The site on this ABM domain-containing protein from a Chloroflexota bacterium posed a problem of mixed chemistry. Aromatic and aliphatic side chains lay among lysines, carboxylates and amides, so a binder had to cover nonpolar surface while accommodating polar groups that are costly to remove from water.

Target sequence: MSKPIIFISHQKIKDGKLDGYVQYYQQVAEMTEANKPGTVAHLAYANEDGTEMSIVHVFPDAESMEKHMRGVDELAKKAFEFMEIVSFEIYGKPSDTVLNQMMQIVGSGVSLSIKPQPIGGYIRFKPG

Starting minibinder, 64 residues: SDDLEELRMLIIMLIAVMKAKNKAETKLKDKELFKKLSKIQDEIFKMLDEYEERNGFDFLGMVA

Folding the sequences together gives this model.
């Protein structure tokens, strides 16, 4: 079995935009759940005062990550009405093409953390 | 490569414009500057769309 990829986006929510972002996020989650069957998890969490948002993605492999990212430009552009990107975290190994392109954010003021080497672990879909 | 350098420049410009737009809106309260920066952001989005069409990678998909 290929090793899963976890991709996390950390964002600052613009002043007064939390409620709008929550509504927008529902649209993203519905669209990706319906159209991106390779996306194992798509989860959003805000901090207690609603000034920060983190979006957690889990993919079973690099192909599923690429398919998730494809064809969502107009929906993705709308996100920037509500937030600024602060940082990205990647655990696991995207394709070389995707990784090389993501590396281009380095030096823009957005930080990027990559830990591509799997050491071990498991995913449990039905906890007891 | 030339394609990756283009992407890097577009990303740097996009991040800078977004930060400037937020400051124009929330700190400076300057509606005209916000409008000008929004037009610039739209042009950067257009260039990113064209980059994706040529290269098959969708940078903007990272936020969806």
């Amino acid at each position: 079995m290929s090793k899963p990829i976890i991709f996390i986006s950390h964002q600052k929510i613009k002043d007064g935009k939390l409620d709008g972002y929550v509504q927008y996020y529902q649209q993203v989650a519905e669209m990706t759940e319906a159209n991106k069957p390779g996306t194992v998890a798509h989860l959003a969490y805000a901090n207690e005062d609603g000034t920060e948002m983190s979006i957690v993605h889990v993919f079973p492999d690099a192909e599923s990550m690429e398919k998730h990212m494809r064809g969502v430009d107009e929906l993705a552009k709308k996100a920037f009405e509500f937030m600024e990107i602060v940082s990205f975290e990647i655990y696991g190994k995207p394709s070389d093409t995707v990784l090389n392109q993501m590396m281009q954010i380095v030096g823009s003021g957005v930080s990027l953390s990559i830990k591509p080497q799997p050491i071990g672990g498991y995913i449990r879909f039905k906890p007891g | 490569s030339d394609d990756l350098e283009e992407l890097r420049m577009l990303i740097i410009m996009l991040i800078a414009v977004m930060k400037a737009k937020n400051k124009a809106e929330t700190k400076l309260k300057d509606k005209e500057l916000f409008k000008k920066l929004s037009k610039i952001q739209d042009e950067i989005f257009k260039m990113l769309d064209e980059y994706e069409e040529r290269n098959g990678f969708d940078f903007l998909g990272m936020v969806a």

Every structure and every effect on binding described here came from computation, and none was measured in an experiment.

The binder's first helix ran from target N100 and Q104 to target K14 and K17, its second passed target K77 and F80, and a short third helix lay against target F7, M69 and F80. Each mutant was made from the best binder so far, called the parent sequence, and its mutations were carried forward only if predicted binding improved. Residues belong to the binder unless marked as the target's.

## Mutant 1: L4->M/Q41->Y

The L4->M/Q41->Y mutant was predicted to associate with the target less readily than the parent sequence. Methionine lost leucine's contact with target Q101, while tyrosine only grazed target K77 and F80. Target K77 also lost its salt bridge to D49 and its packing with L60. Either mutation could have been responsible.

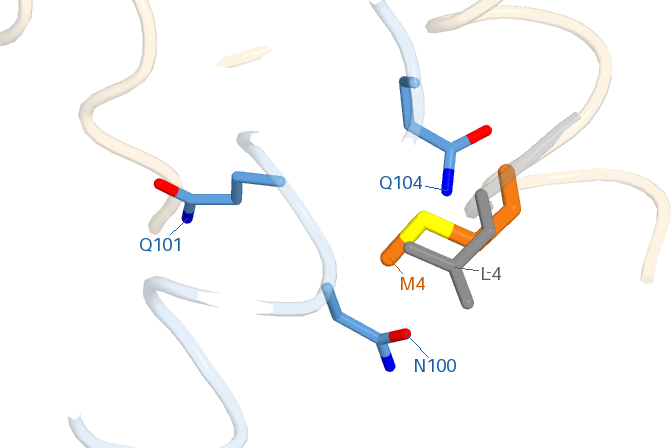
L4->M beside target N100, Q101 and Q104, with the old side chain gray, the new one orange and target residues blue. Only one of the repeated predictions is pictured each time, with dashes for its possible hydrogen bonds; the text goes by what most predictions agree on, which may be fewer bonds.

## Mutant 2: A64->L

For A64->L, the computed result was a gain in binding. The terminal alanine had touched target V72, whereas leucine reached target V28, L75, A76 and A79, probably burying more nonpolar surface. Its backbone kept hydrogen bonds to target H42 and H68 and added target H57. This became the parent sequence.

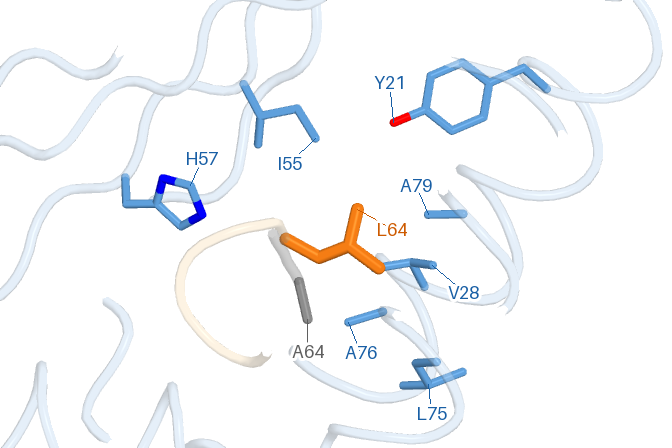
A64->L among target V28, H57, L75, A76 and A79.

## Mutant 3: E52->L/G56->I

For predicted binding, E52->L/G56->I was very harmful. E52 had sat near the like-charged target D73, and the loop residue G56 had brushed target R70. The mutant could not be placed reliably, leaving no new contacts to explain the loss. Branched isoleucine may have distorted a loop suited to flexible glycine.

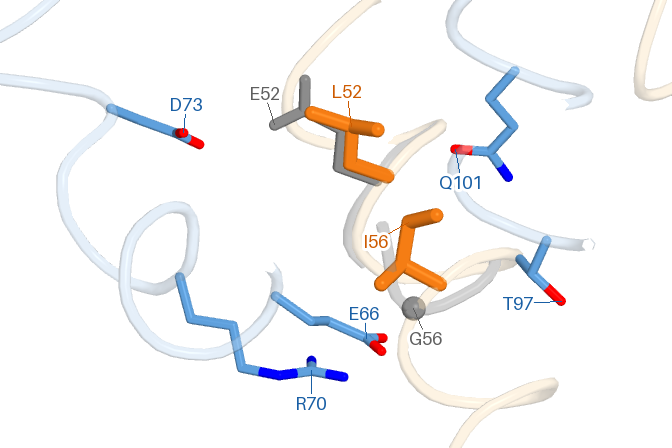
E52->L/G56->I laid onto the parent's pose near target R70 and D73.

## Mutant 4: M18->N/L64->Q

Placed in the parent sequence, M18->N/L64->Q shifted modelled binding favorably. Asparagine kept methionine's contact with target F80 and added hydrogen bonds to target K14 and the backbone of target M83. Nearby, L14, I15 and K19 gained contacts with target F80, I85 and E84, respectively.

Glutamine preserved the terminal backbone hydrogen bonds and traded target L75 and A76 for target Y24. The new polar bonds at position 18 offered a plausible explanation, but neither mutation was tested alone. Both were carried forward.

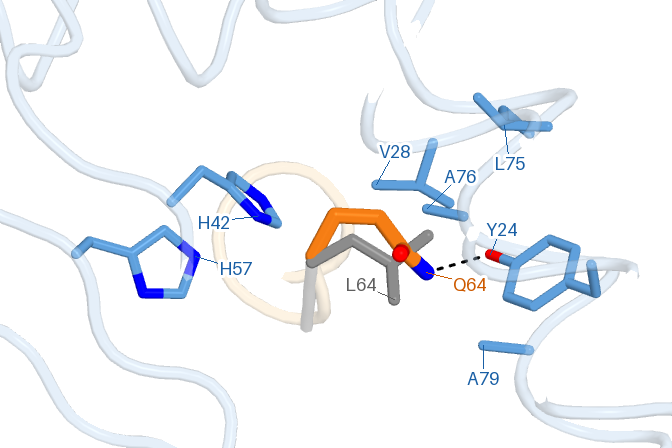
L64->Q among target Y24, V28, H42, H57 and A79.

## Mutant 5: F45->Q/G61->N

The F45->Q/G61->N mutant was expected to bind far less readily than its parent. F45 had rested against target K77 and F80, while G61, in the third helix, had skimmed target H68, M69, V72 and D73. No dependable complex emerged, so lost aromatic packing and crowding at position 61 remained conjectures.

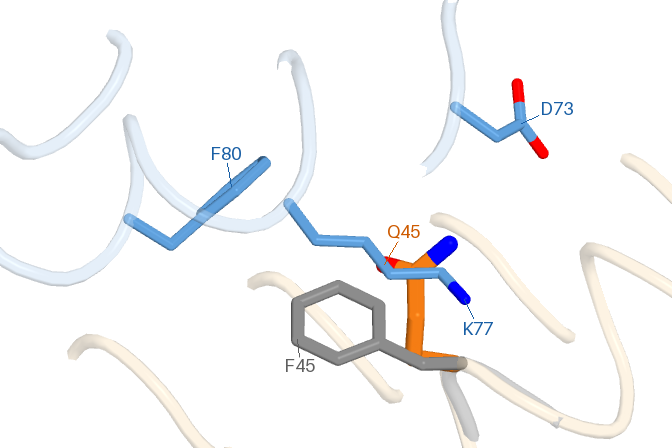
F45->Q laid onto the parent's pose beside target K77 and F80.

## Mutant 6: D58->N

With D58->N, computed binding was about level with the parent sequence. The amide removed a negative charge near target D73 but made only glancing contacts, suggesting that the repulsion at this loop position had cost little.

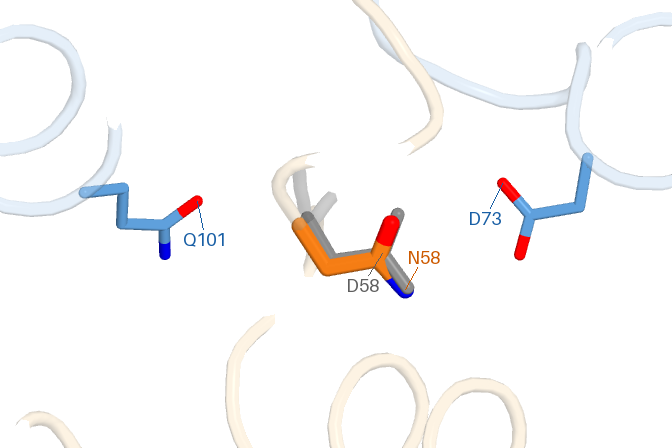
D58->N near target D73 and Q101.

## Mutant 7: N18->D/V63->T

N18->D/V63->T harmed predicted binding. Aspartate formed a salt bridge with target K14 but brought negative charge near target E84, and the bridge from E25 to target K17 disappeared. Threonine kept valine's contact with target F80, adding packing and backbone hydrogen bonds, the latter to target S9 and Q11. Repulsion or the cost of burying a hydroxyl may have outweighed these additions.

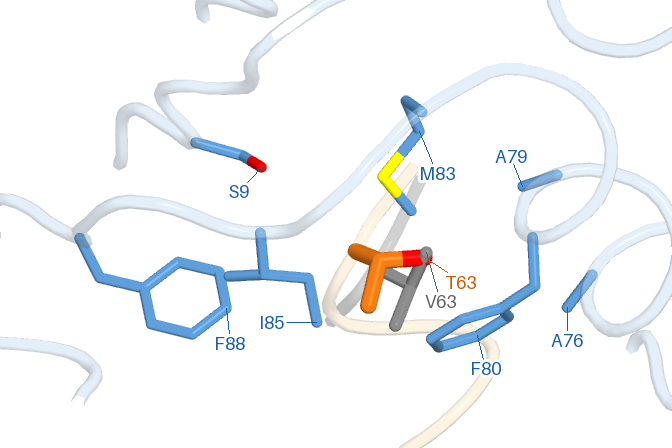
V63->T among target S9, F80, M83 and I85.

## Mutant 8: D58->S

Introducing D58->S left modelled binding about where it was. Like asparagine, serine removed the charge beside target D73 and scarcely engaged the surface, again suggesting that this side chain mattered little.

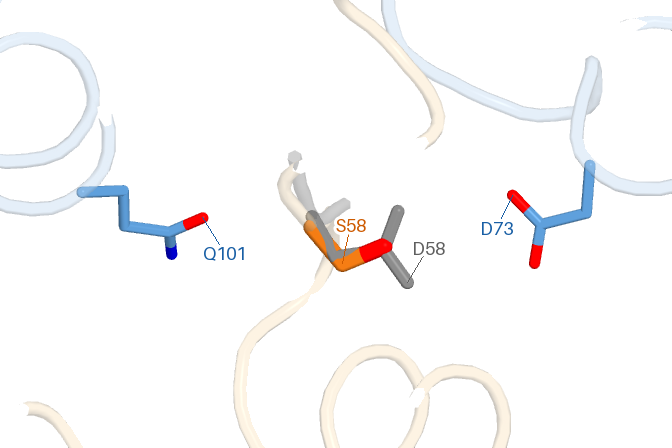
D58->S near target D73 and Q101.

## Mutant 9: L4->I

The L4->I mutant was predicted to associate about as readily as its parent. Both isomers lay against target N100, Q101 and Q104, so moving the side chain's branch point apparently preserved the fit.

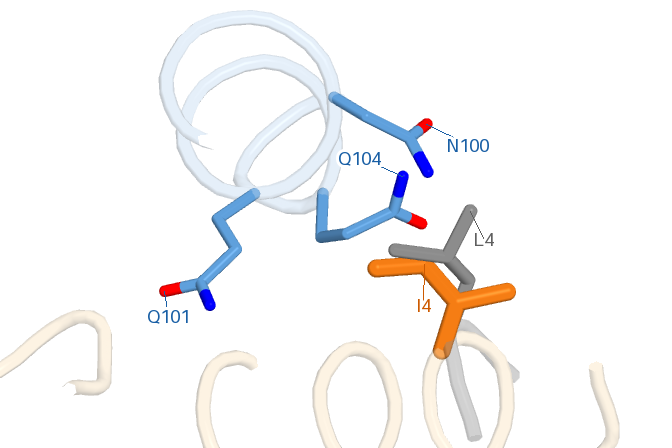
L4->I beside target N100, Q101 and Q104.

## Mutant 10: D58->E/G61->K

For D58->E/G61->K, the result was a large computed loss of binding. Glutamate retained the charge that had neighbored target D73, and lysine put a long chain where glycine had skirted the target. No reliable arrangement was found. The earlier tolerance at position 58 cast suspicion on lysine, without isolating it.

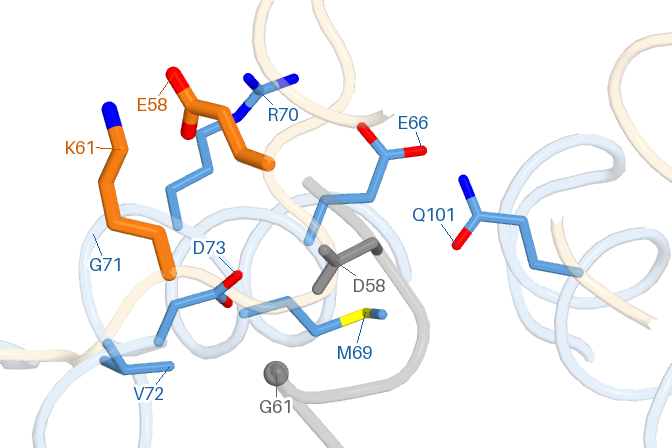
D58->E/G61->K laid onto the parent's pose near target M69, V72 and D73.

## Mutant 11: N18->F

N18->F was severely detrimental to predicted binding. The ring still touched target F80 but could not replace the amide's hydrogen bonds to target K14 and the target M83 backbone. L14, I15 and K19 also lost contacts. This position apparently rewarded a compact polar group over aromatic bulk.

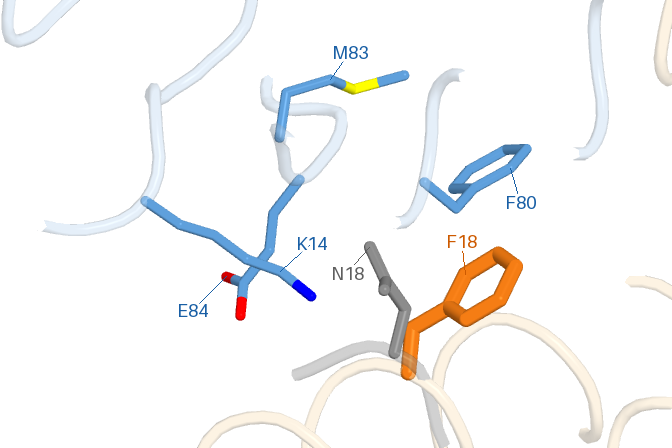
N18->F among target K14, F80, M83 and E84.

## Mutant 12: R8->K

In the parent sequence, R8->K left expected binding essentially unchanged. Lysine reproduced arginine's packing against target Q104 and its hydrogen bond to the backbone of target V106, so either long, positive donor seemed adequate.

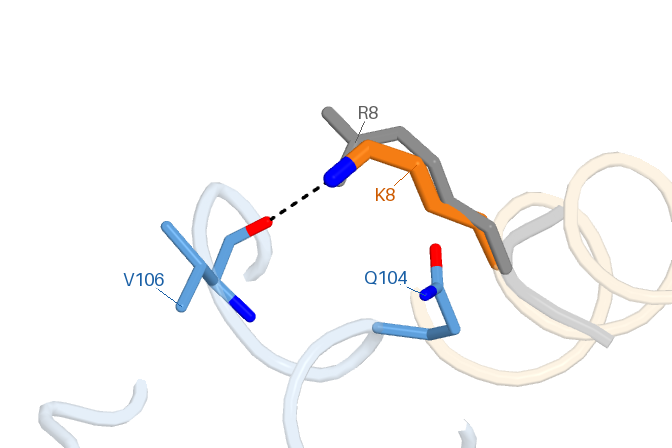
R8->K beside target Q104 and V106.

## Mutant 13: L7->F/F45->I

The L7->F/F45->I mutant bound less readily than its parent in the model. F7 kept leucine's contacts with target Q101 and Q104, but I45 retained only target K77, losing target F80. R8 also lost its hydrogen bond to target V106. Missing aromatic packing was a plausible cause, though either mutation could have contributed.

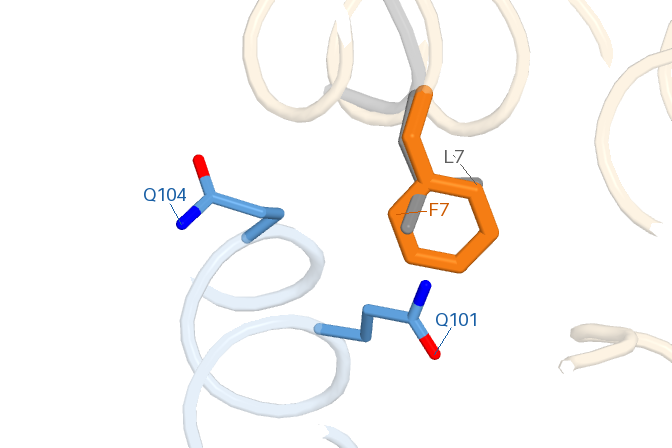
L7->F beside target Q101 and Q104.

## Mutant 14: R8->K/L60->N

For R8->K/L60->N, the prediction was a loss of binding. Leucine had spanned target D73, K77 and F80, whereas asparagine met only target A76, and K8 now lacked the hydrogen bond to target V106. Because R8->K alone had been tolerated, reduced nonpolar packing at position 60 was the likelier cause.

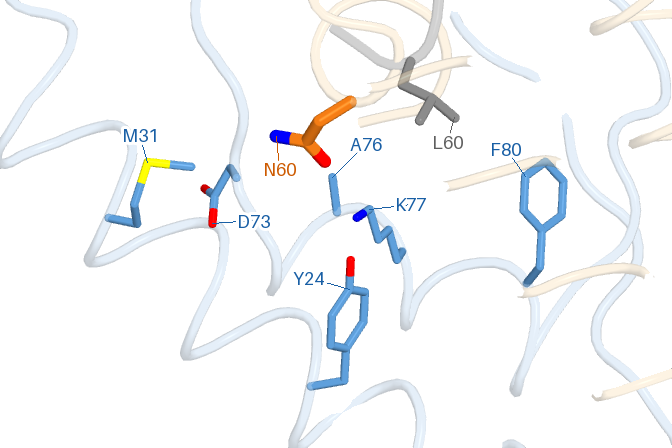
L60->N among target D73, A76, K77 and F80.

## Mutant 15: F45->K

F45->K was harmful to computed binding. Lysine hydrogen-bonded to the backbone of target K77 but gave up the ring's packing against target K77 and F80. Even with new contacts elsewhere, that bond apparently could not repay the lost nonpolar burial.

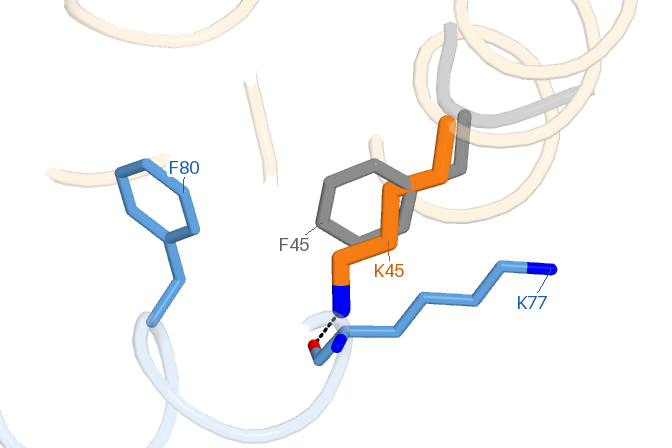
F45->K beside target K77 and F80.

## Mutant 16: L4->K

Introducing L4->K shifted predicted binding sharply for the worse. Leucine had nestled against target N100, Q101 and Q104, but lysine merely brushed the first and last. I15 and F57 lost contacts too. Although these target residues were polar, their methylene groups probably favored a hydrocarbon partner that helped seat the helix.

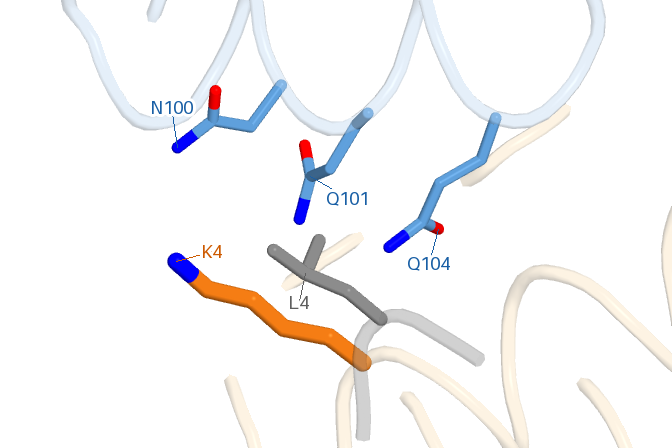
L4->K beside target N100, Q101 and Q104.

## Mutant 17: L60->H

The L60->H mutant was expected to associate less readily than its parent. Histidine kept target K77 and F80 and exchanged target D73 for target A76, while contacts shifted elsewhere. These changes gave no clear explanation, but together with the asparagine result the loss suggested a preference for a nonpolar side chain.

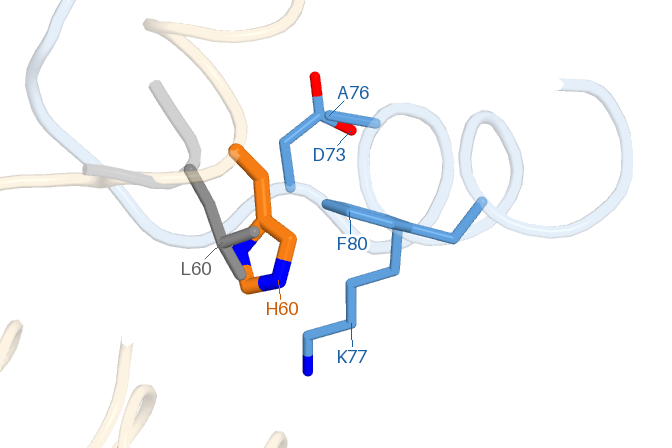
L60->H among target D73, A76, K77 and F80.

## Mutant 18: K23->Y

For K23->Y, computed binding roughly matched the parent sequence. Neither side chain at this first-helix position made lasting contact with the target, which probably explained the indifference.

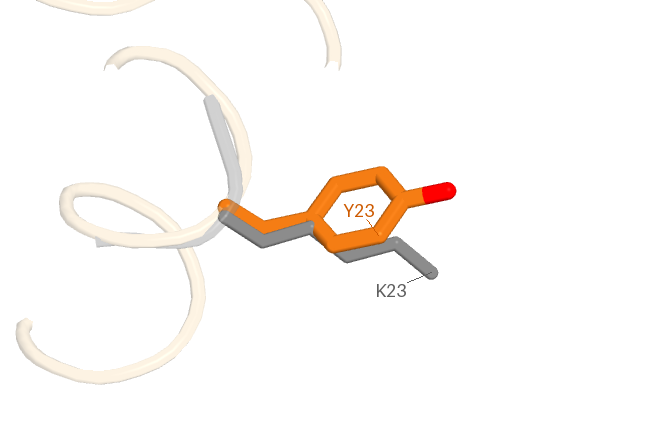
K23->Y, with no target residue close enough to be drawn.

## Mutant 19: N18->T/G61->N

N18->T/G61->N was highly damaging to predicted binding. It replaced both the amide that bonded to target K14 and M83 and the glycine beside target M69 and V72. The mutant's placement was too uncertain to reveal new contacts, and the two effects could not be separated.

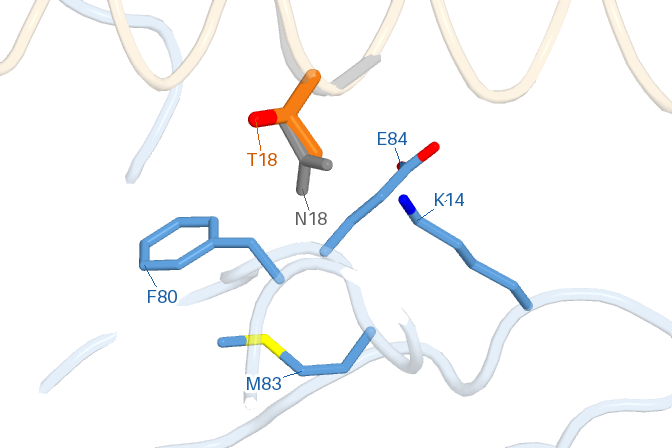
N18->T laid onto the parent's pose near target K14, F80, M83 and E84.

## The overall best design

The best design was mutant 4, which differed from the start by M18->N/A64->Q, with position 64 having passed through leucine. Its predicted binding was far better than the starting design's, and its interface was modelled with confidence.

Final sequence: SDDLEELRMLIIMLIAVNKAKNKAETKLKDKELFKKLSKIQDEIFKMLDEYEERNGFDFLGMVQ

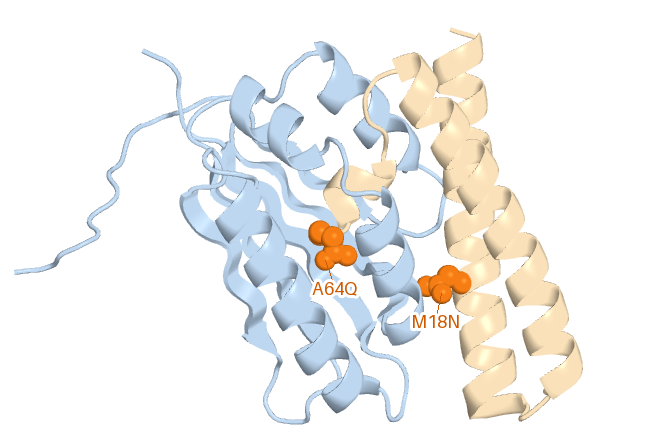
The whole final complex, with the target pale blue, the binder pale orange and the side chains of M18->N/A64->Q as orange spheres.

The predictions favored nonpolar packing supported by well-placed hydrogen bonds. That meant leucine or isoleucine at binder position 4 against target N100, Q101 and Q104, and phenylalanine at 45 and leucine at 60 against target K77 and F80. Position 18 did best with a small neutral amide bonding to target K14 and the target M83 backbone, while position 8 accepted arginine or lysine. At 64, both improved designs had a side chain long enough to reach target V28 and A79, with the backbone bonded to the target's histidines. F57, F59 and M62 also packed broadly but were never varied.

The predictions disfavored lysine at 4 or 45, phenylalanine at 18 and polar replacements at 60, and offered no reward for neutralizing D58. They also favored keeping G56 and G61, since every mutant replacing either fared far worse, although each of those carried a second mutation.